Nanobody changes against an Actinomycetota STAS domain

The target is a STAS domain-containing protein from Actinomycetota: MTSPVRACTSEPNGLDVAVQEDIVVLTLRGHLDAAVGDAVAAATEQAVTQQARRLDIDLREVSSFTVEGAAALRTCRSRAAGLREGLHYRTGRGPGRNALLAAYPPAAPEG

The starting design is a nanobody (VHH): QVQLQESGGGLVQPGGSLRLSCAASGTISRSGLMGWYRQAPGKERELVASILSNGSPSYAESVEGRFTISRDNVKNTLYLQMNSLKPEDTAMYYCRDFNRNSWGQGTQVTVSS

Structure prediction before any mutation:
């Protein structure tokens, strides 16, 4: 039971999930590994199930990632393709951008 | 930081019902996603149900229509109501707070005639 102040007691490798005007917003922080990837996949399934208008994934606070964590981003795109506005990433210039690039290698067919 | 403790498991006959509880040691109102996983012997842990902070649930196909996930942010407790239980539902059930990447110790559910 903490105040709704932004400070948190945990060291997050983490996923924050919010719903804003029928948009599901996923904010990833810290190390994006398989466990966080599983959480992102679960949240994506939630967005699909409740027929969200759009899924937003904010990677700007990702500090590092594993191949397994980055692969979850590929799965999210496939699952969210049917949403009216699809999936939108916010990557910034740090490791979150690199995780997305690892999920979608440049030489691969568009998928 | 947040500790989770499951309860409510047990032995039940096919077709029976159980209600699992997951008590959190701190507030879950800021936990945007919580869920239940299960692991049967010799199998990988699988997601059974999840619930967003706004109360919206999602279910694995194998339990859709039989299980109901809910959360009580006042009591800081996550629930799984399991109806029409089948032997295939036999597993250790784990509670997870995805935002904190926290897991409980598990509670055993055994469905056997």
């Amino acid at each position: 039971m903490t105040s709704p102040v932004r400070a948190c007691t945990s060291e997050p490798n983490g996923l924050d999930v919010a719903v804003q005007e029928d948009i599901v917003v996923l904010t990833l922080r810290g190390h994006l590994d398989a466990a966080v990837g599983d959480a992102v996949a679960a949240a994506t399934e939630q967005a699909v199930t409740q027929q969200a208008r759009r899924l937003d994934i904010d990677l700007r606070e990702v500090s590092s990632f594993t191949v397994e964590g980055a692969a979850a981003l590929r799965t999210c795109r496939s699952r969210a393709a049917g949403l009216r506005e699809g999936l939108h990433y916010r990557t910034g210039r740090g490791p979150g951008r690199n995780a997305l690039l690892a999920a979608y290698p440049p030489a691969a067919p568009e998928g | 930081q947040v500790q989770l403790q499951e309860s409510g498991g047990g032995l039940v006959q096919p077709g029976g019902s159980l209600r699992l509880s997951c008590a959190a040691s701190g507030t879950i109102s800021r936990s945007g996603l919580m869920g239940w996983y299960r692991q049967a012997p010799g199998k990988e842990r699988e997601l059974v149900a999840s619930i967003l902070s706004n109360g919206s649930p999602s279910y694995a196909e194998s339990v859709e229509g039989r299980f109901t996930i809910s959360r009580d942010n006042v009591k800081n407790t996550l629930y799984l109501q399991m109806n029409s239980l089948k032997p295939e539902d036999t597993a250790m059930y784990y509670c997870r707070d995805f935002n904190r990447n926290s897991w409980g110790q598990g509670t055993q559910v055994t469905v056997s005639s």

Numbering is sequential along each chain. Every structure and binding outcome here comes from computation, with nothing measured.

The starting design sits across a target helix and a neighbouring strand. On the helix, binder L33 (CDR1) rests against target A42 and A43, and F98 (CDR3) against target A39 and A42. In CDR2, S50 hydrogen-bonds to target Q46, S56 to target Q46 and Q50, and S58 to target T49. Binder L52 bridges target Q46 and V17 of the strand, where binder N99 bonds to target D16 and the L15 backbone. Each step alters the parent, the best design so far, which stays unless a variant beats it.

Step 1. F to W at position 98 and N to R at position 99, in CDR3: predicted affinity is flagged down. F98 lay on target A39 and A42 and N99 bonded to the strand, but the variant cannot be placed reliably. Arginine might seem a match for target D16, yet both new side chains are bigger, and either may crowd the interface.

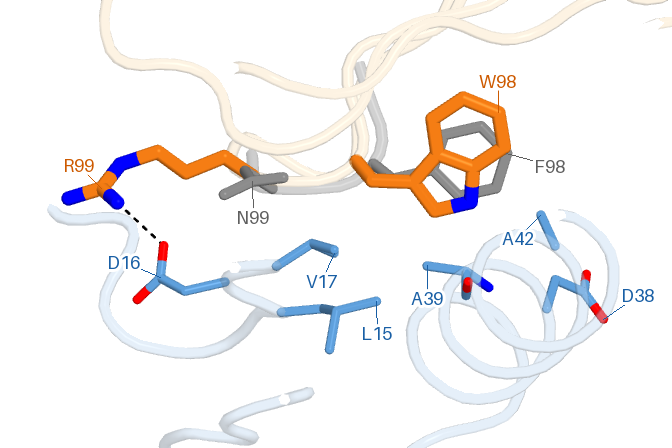
N to R at 99 and F to W at 98 near target L15, D16, A39 and A42, with old side chains gray, new ones orange and target residues blue. In every panel, a dashed line is a polar contact in that particular model; a bond that most other predictions lack is treated as absent in the text.

Step 2. The variant with R to K at position 30 and S to T at position 31 is predicted to keep about the same affinity. Neither CDR1 position holds a lasting contact before or after, so these conservative changes probably have little to act on. The parent stays.

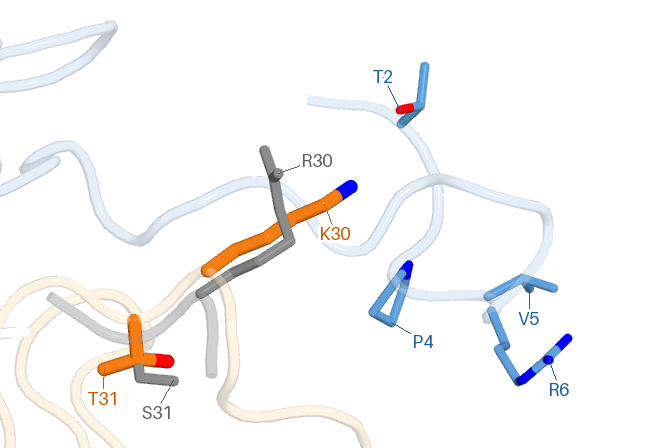
R to K at 30 and S to T at 31, with target T2, P4, V5 and R6.

Step 3. For T to V at position 27 (CDR1) and N to L at position 54 (CDR2), the prediction is a decline from the parent. T27 made no regular contact and N54 only grazed target V19. Both changes trade polar groups for hydrocarbon, and the pose becomes uncertain for reasons the contacts do not reveal.

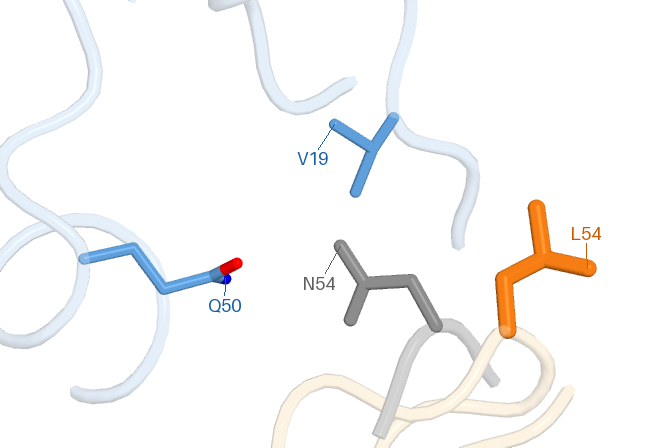
N to L at 54, with target V19 and Q50.

Step 4. L to D at position 33 and S to T at position 58: computed affinity is sharply down. No dependable pose remains. Aspartate puts a charge where L33 covered target A42 and A43, which is probably costly. Threonine keeps a hydroxyl like the one S58 offered target T49 but adds a methyl near target Q46, so it may contribute too.

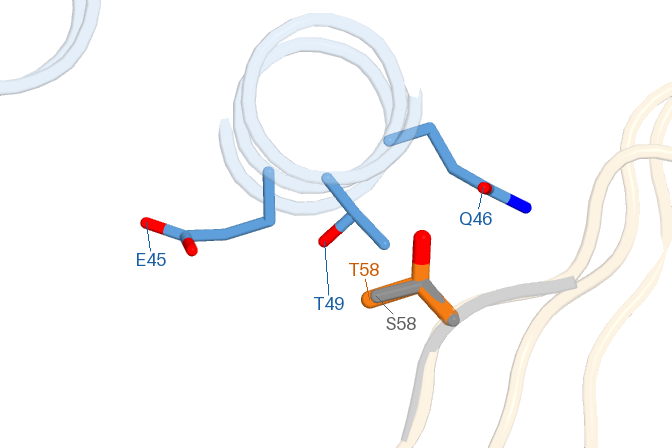
S to T at 58, laid onto the parent's pose, with target E45, Q46 and T49.

Step 5. The variant with R to K at position 30 and G to R at position 32 loses much of its predicted affinity. The model no longer settles on a binding mode. K30 was tolerated in step 2, so suspicion falls on R32, a long, charged side chain where glycine just brushed hydrophobic target V17.

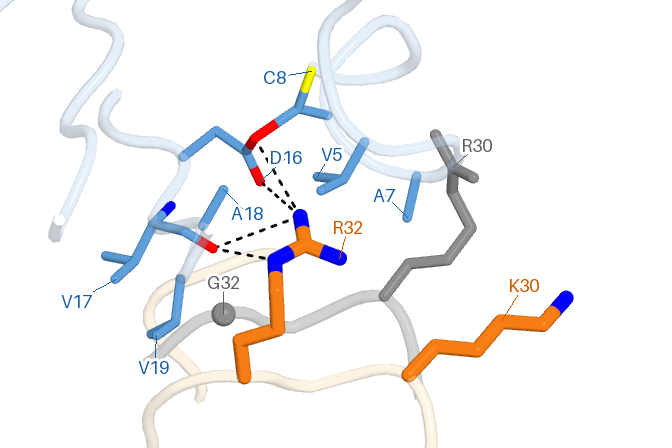
G to R at 32 and R to K at 30, with target D16, V17, A18 and V19.

Step 6. G to P at position 32 gives a predicted decline from the parent. The faint contact with target V17 gives way to an uncertain pose. Proline restricts the backbone and removes its amide hydrogen, which may distort CDR1 right beside binder L33.

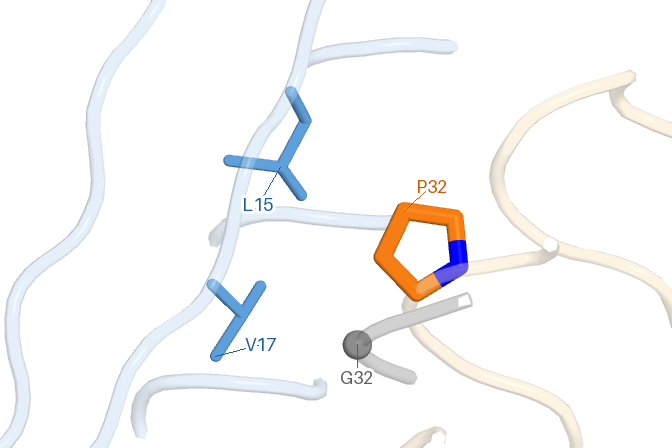
G to P at 32, with target L15 and V17.

Step 7. P to M at position 57 (CDR2) and N to T at position 99: predicted affinity is up. P57 only skimmed target Q46 and T49, whereas M57 bonds through its backbone to target Q50, perhaps because replacing proline frees an amide hydrogen. T99 keeps a bond to the target L15 backbone but drops the one to target D16. The credit cannot be divided, and both changes enter the parent.

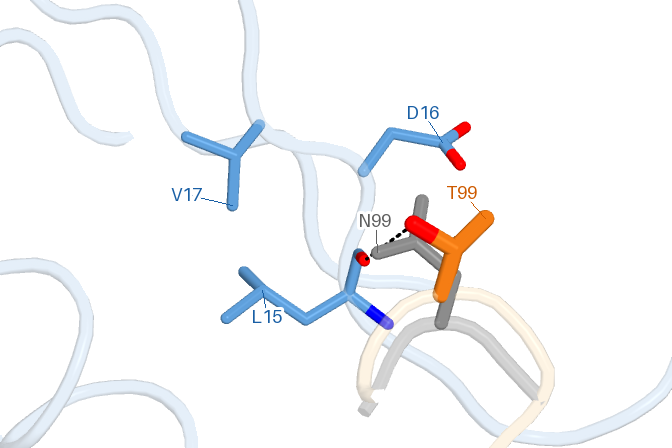
N to T at 99, with target L15, D16 and V17.

Step 8. The variant with N to W at position 54 and S to H at position 58 loses affinity in the model. W54 spreads over target V17, A18 and V19. H58 still bonds to target T49 and packs against Q46, but leans on target E45 in place of T49. Elsewhere, binder L33 leaves target V17 and framework Y37 loses its bond to target D38. The larger rings may make their contacts by shifting the whole binder.

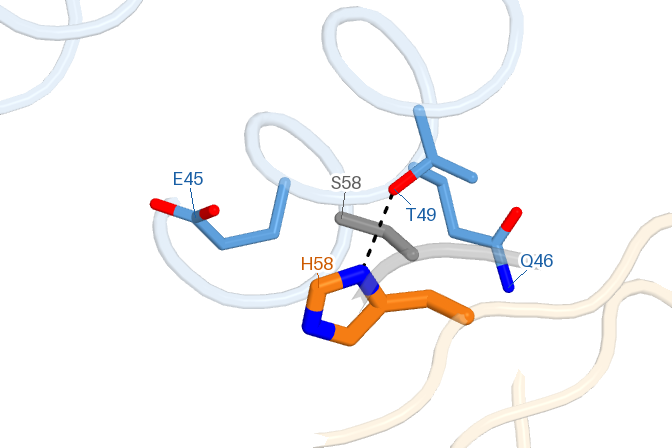
S to H at 58, with target E45, Q46 and T49.

Step 9. For L to A at position 52 and F to Y at position 98, the prediction is a steep decline. The variant finds no trustworthy pose. Alanine is probably too short to span target V17 and Q46 as L52 did, while tyrosine brings a hydroxyl toward nonpolar target A39 and A42. Either could be responsible.

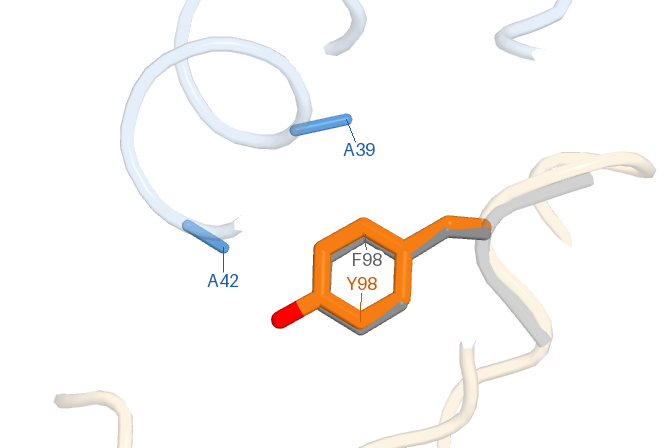
F to Y at 98, laid onto the parent's pose, with target A39 and A42.

Step 10. S to M at position 58: modelled affinity is far down. S58 nestled against target Q46 and T49 and bonded to T49, while the variant's placement is unresolved. Methionine is longer and has no hydroxyl, so size, lost bonding or both may be at fault.

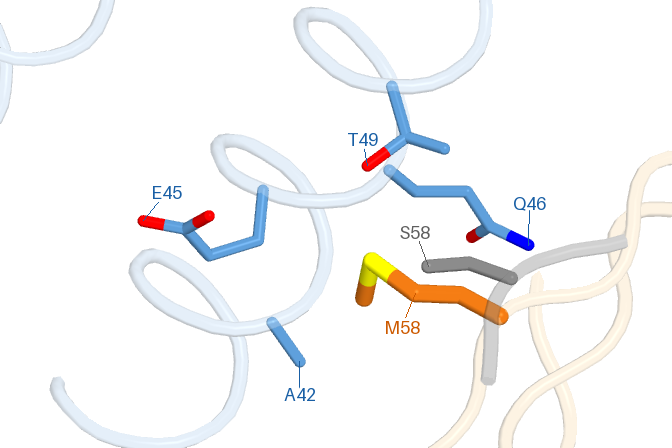
S to M at 58, with target A42, E45, Q46 and T49.

Step 11. The variant with N to V at position 54 and T to L at position 99 suffers a large predicted loss of affinity. No clear pose emerges. Leucine's side chain cannot bond to the target L15 backbone as threonine's does, a plausible cost. V54 replaces only a glancing contact with target V19, but may share the blame.

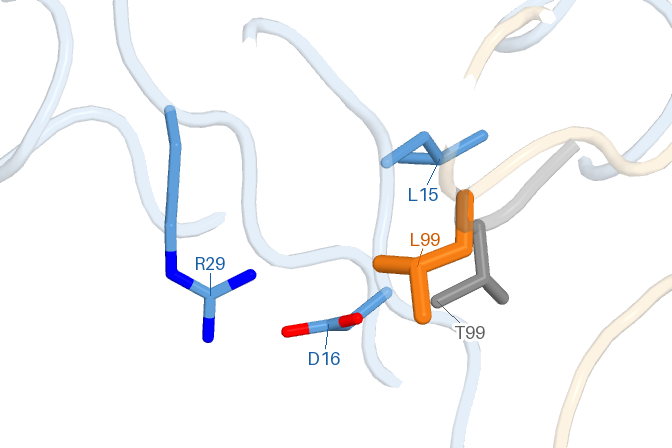
T to L at 99, laid onto the parent's pose, with target L15, D16 and R29.

Step 12. L to H at position 52 gives a major computed decline from the parent. Leucine packed between target V17 and Q46, and with histidine the pose is in doubt. A flat, polar ring probably suits this gap less well than a branched hydrocarbon.

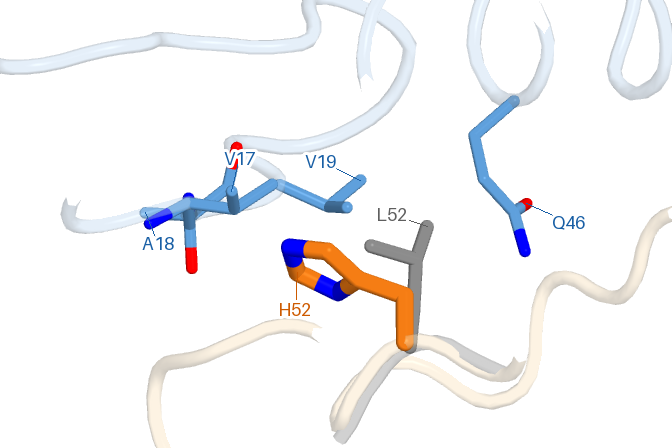
L to H at 52, laid onto the parent's pose, with target V17, A18, V19 and Q46.

Step 13. F to L at position 98: predicted affinity is up. L98 stays on target A39 but gives up A42, and binder T99 loses its side-chain bond to the target L15 backbone. These losses do not explain the gain, though a smaller hydrophobic residue may sit more easily against the helix. L98 is carried forward.

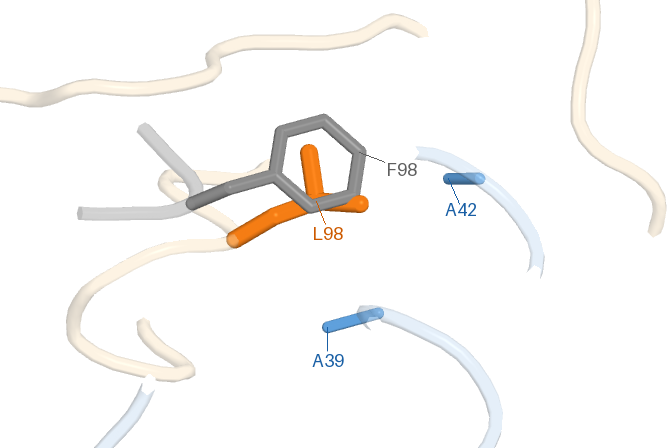
F to L at 98, with target A39 and A42.

Step 14. The variant with T to N at position 99, a return to the starting residue, is predicted to lose affinity. T99 pairs backbone to backbone with target L15, whereas N99 reaches that backbone with its side chain. Binder S56 gains a bond to target Q46, but the variant still trails. Threonine favors extended backbones, which may help CDR3 line up with the strand.

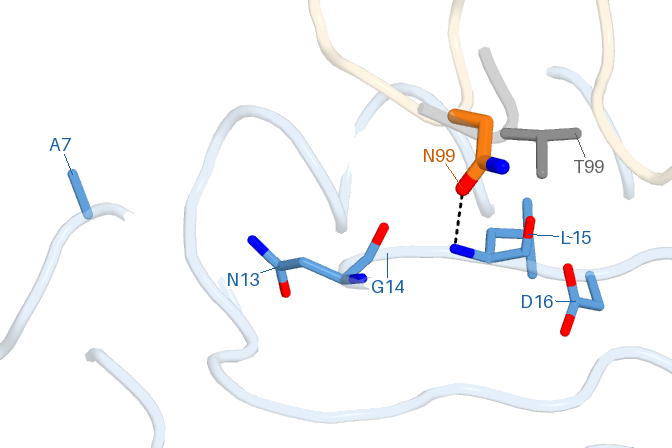
T to N at 99, with target N13, G14, L15 and D16.

Step 15. For S to N at position 58 and T to Y at position 99, the prediction is a severe decline. The binder cannot be positioned with any certainty. Both changes enlarge small hydroxyl residues, S58 at target T49 and T99 at target L15, so crowding is plausible at either end of the site.

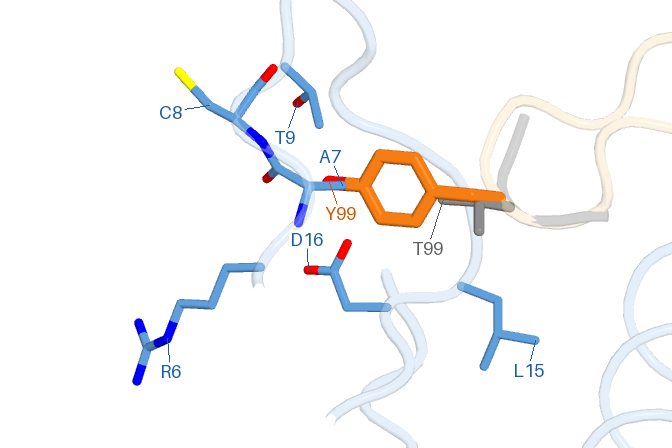
T to Y at 99, laid onto the parent's pose, with target C8, T9, L15 and D16.

Step 16. S to G at position 58: expected affinity is steeply down. Glycine removes the side chain that met target Q46 and T49, and the pose is left undetermined. Together with step 10, this suggests that smallness is not enough and that serine's hydroxyl and close fit matter.

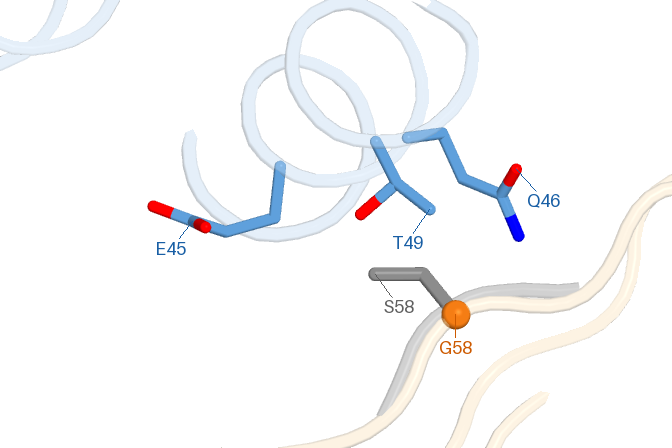
S to G at 58, laid onto the parent's pose, with target E45, Q46 and T49.

Step 17. The variant with G to T at position 32 and M to T at position 57 makes a large gain in predicted affinity. Where glycine hardly reached target V17, T32 packs against it and bonds to its backbone. Unlike arginine or proline, threonine offers a hydroxyl and a methyl at short range. T57 keeps the backbone bond to target Q50, and binder T99 recovers its side-chain bond to the target L15 backbone. The new contacts point to T32, but neither change is tested alone. Both enter the parent.

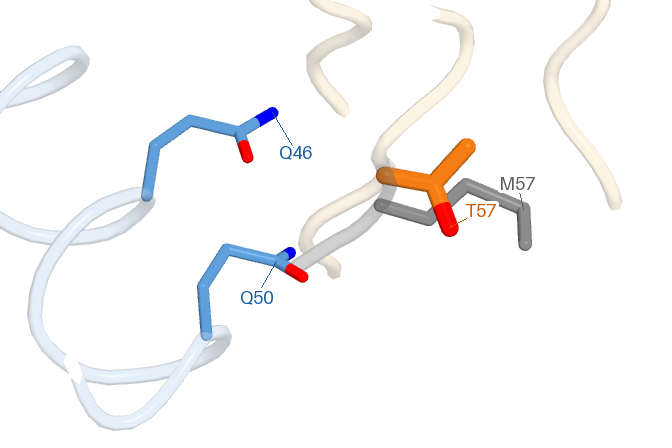
M to T at 57, with target Q46 and Q50.

Step 18. N to G at position 101, in CDR3, shows no real departure from the parent in predicted affinity. N101 only grazed target A35 and glycine makes no persistent contact, so little seems to be at stake. The parent stays.

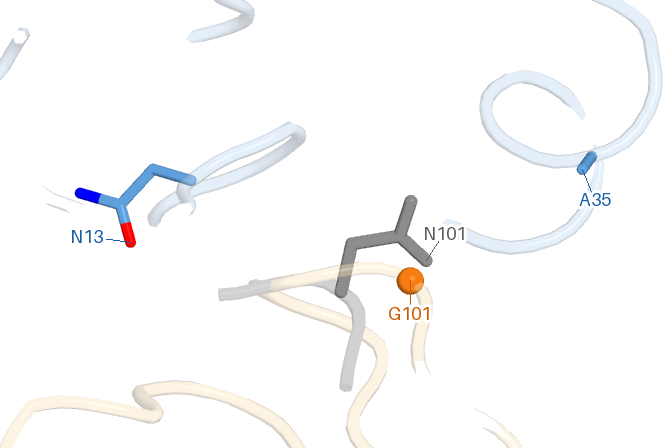
N to G at 101, with target N13 and A35.

The best design comes from step 17 and differs from the start by T32, T57, L98 and T99. It is predicted to bind far better, with a confidently modelled interface: QVQLQESGGGLVQPGGSLRLSCAASGTISRSTLMGWYRQAPGKERELVASILSNGSTSYAESVEGRFTISRDNVKNTLYLQMNSLKPEDTAMYYCRDLTRNSWGQGTQVTVSS

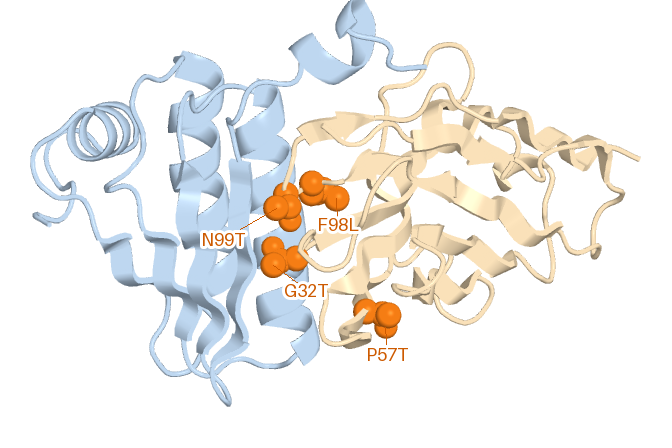
The whole final complex, with the target pale blue, the binder pale orange and side chains that differ from the start as orange spheres.

For this target, the predictions favor compact side chains that grip the helix and strand together. Along the strand, they favor threonine at binder positions 32 and 99, packing against target V17 and L15 and bonding to their backbones. On the helix's alanine patch, they favor moderate hydrophobic residues: binder L33 on target A42 and A43, L98 on target A39 and framework L47 on target A42. Binder L52 bridges target V17 and Q46.

Polar partners hold the ends of the helix. Binder S50 and S56 bond to target Q46, S58 to target T49 and the backbone of position 57 to target Q50. Target D38 takes a hydrogen bond from binder Y37 and a salt bridge from binder R96, which also bonds to the target A35 backbone, though neither position is varied.

The predictions argue most directly against proline at binder position 32, histidine at 52, methionine or glycine at 58, and a return to phenylalanine at 98 or asparagine at 99. Paired changes also warn, less firmly, against charge at 32 or 33, hydrophobic residues at 54 and bulk at 98 or 99. Positions 30, 31 and 101 appear to tolerate the changes tried.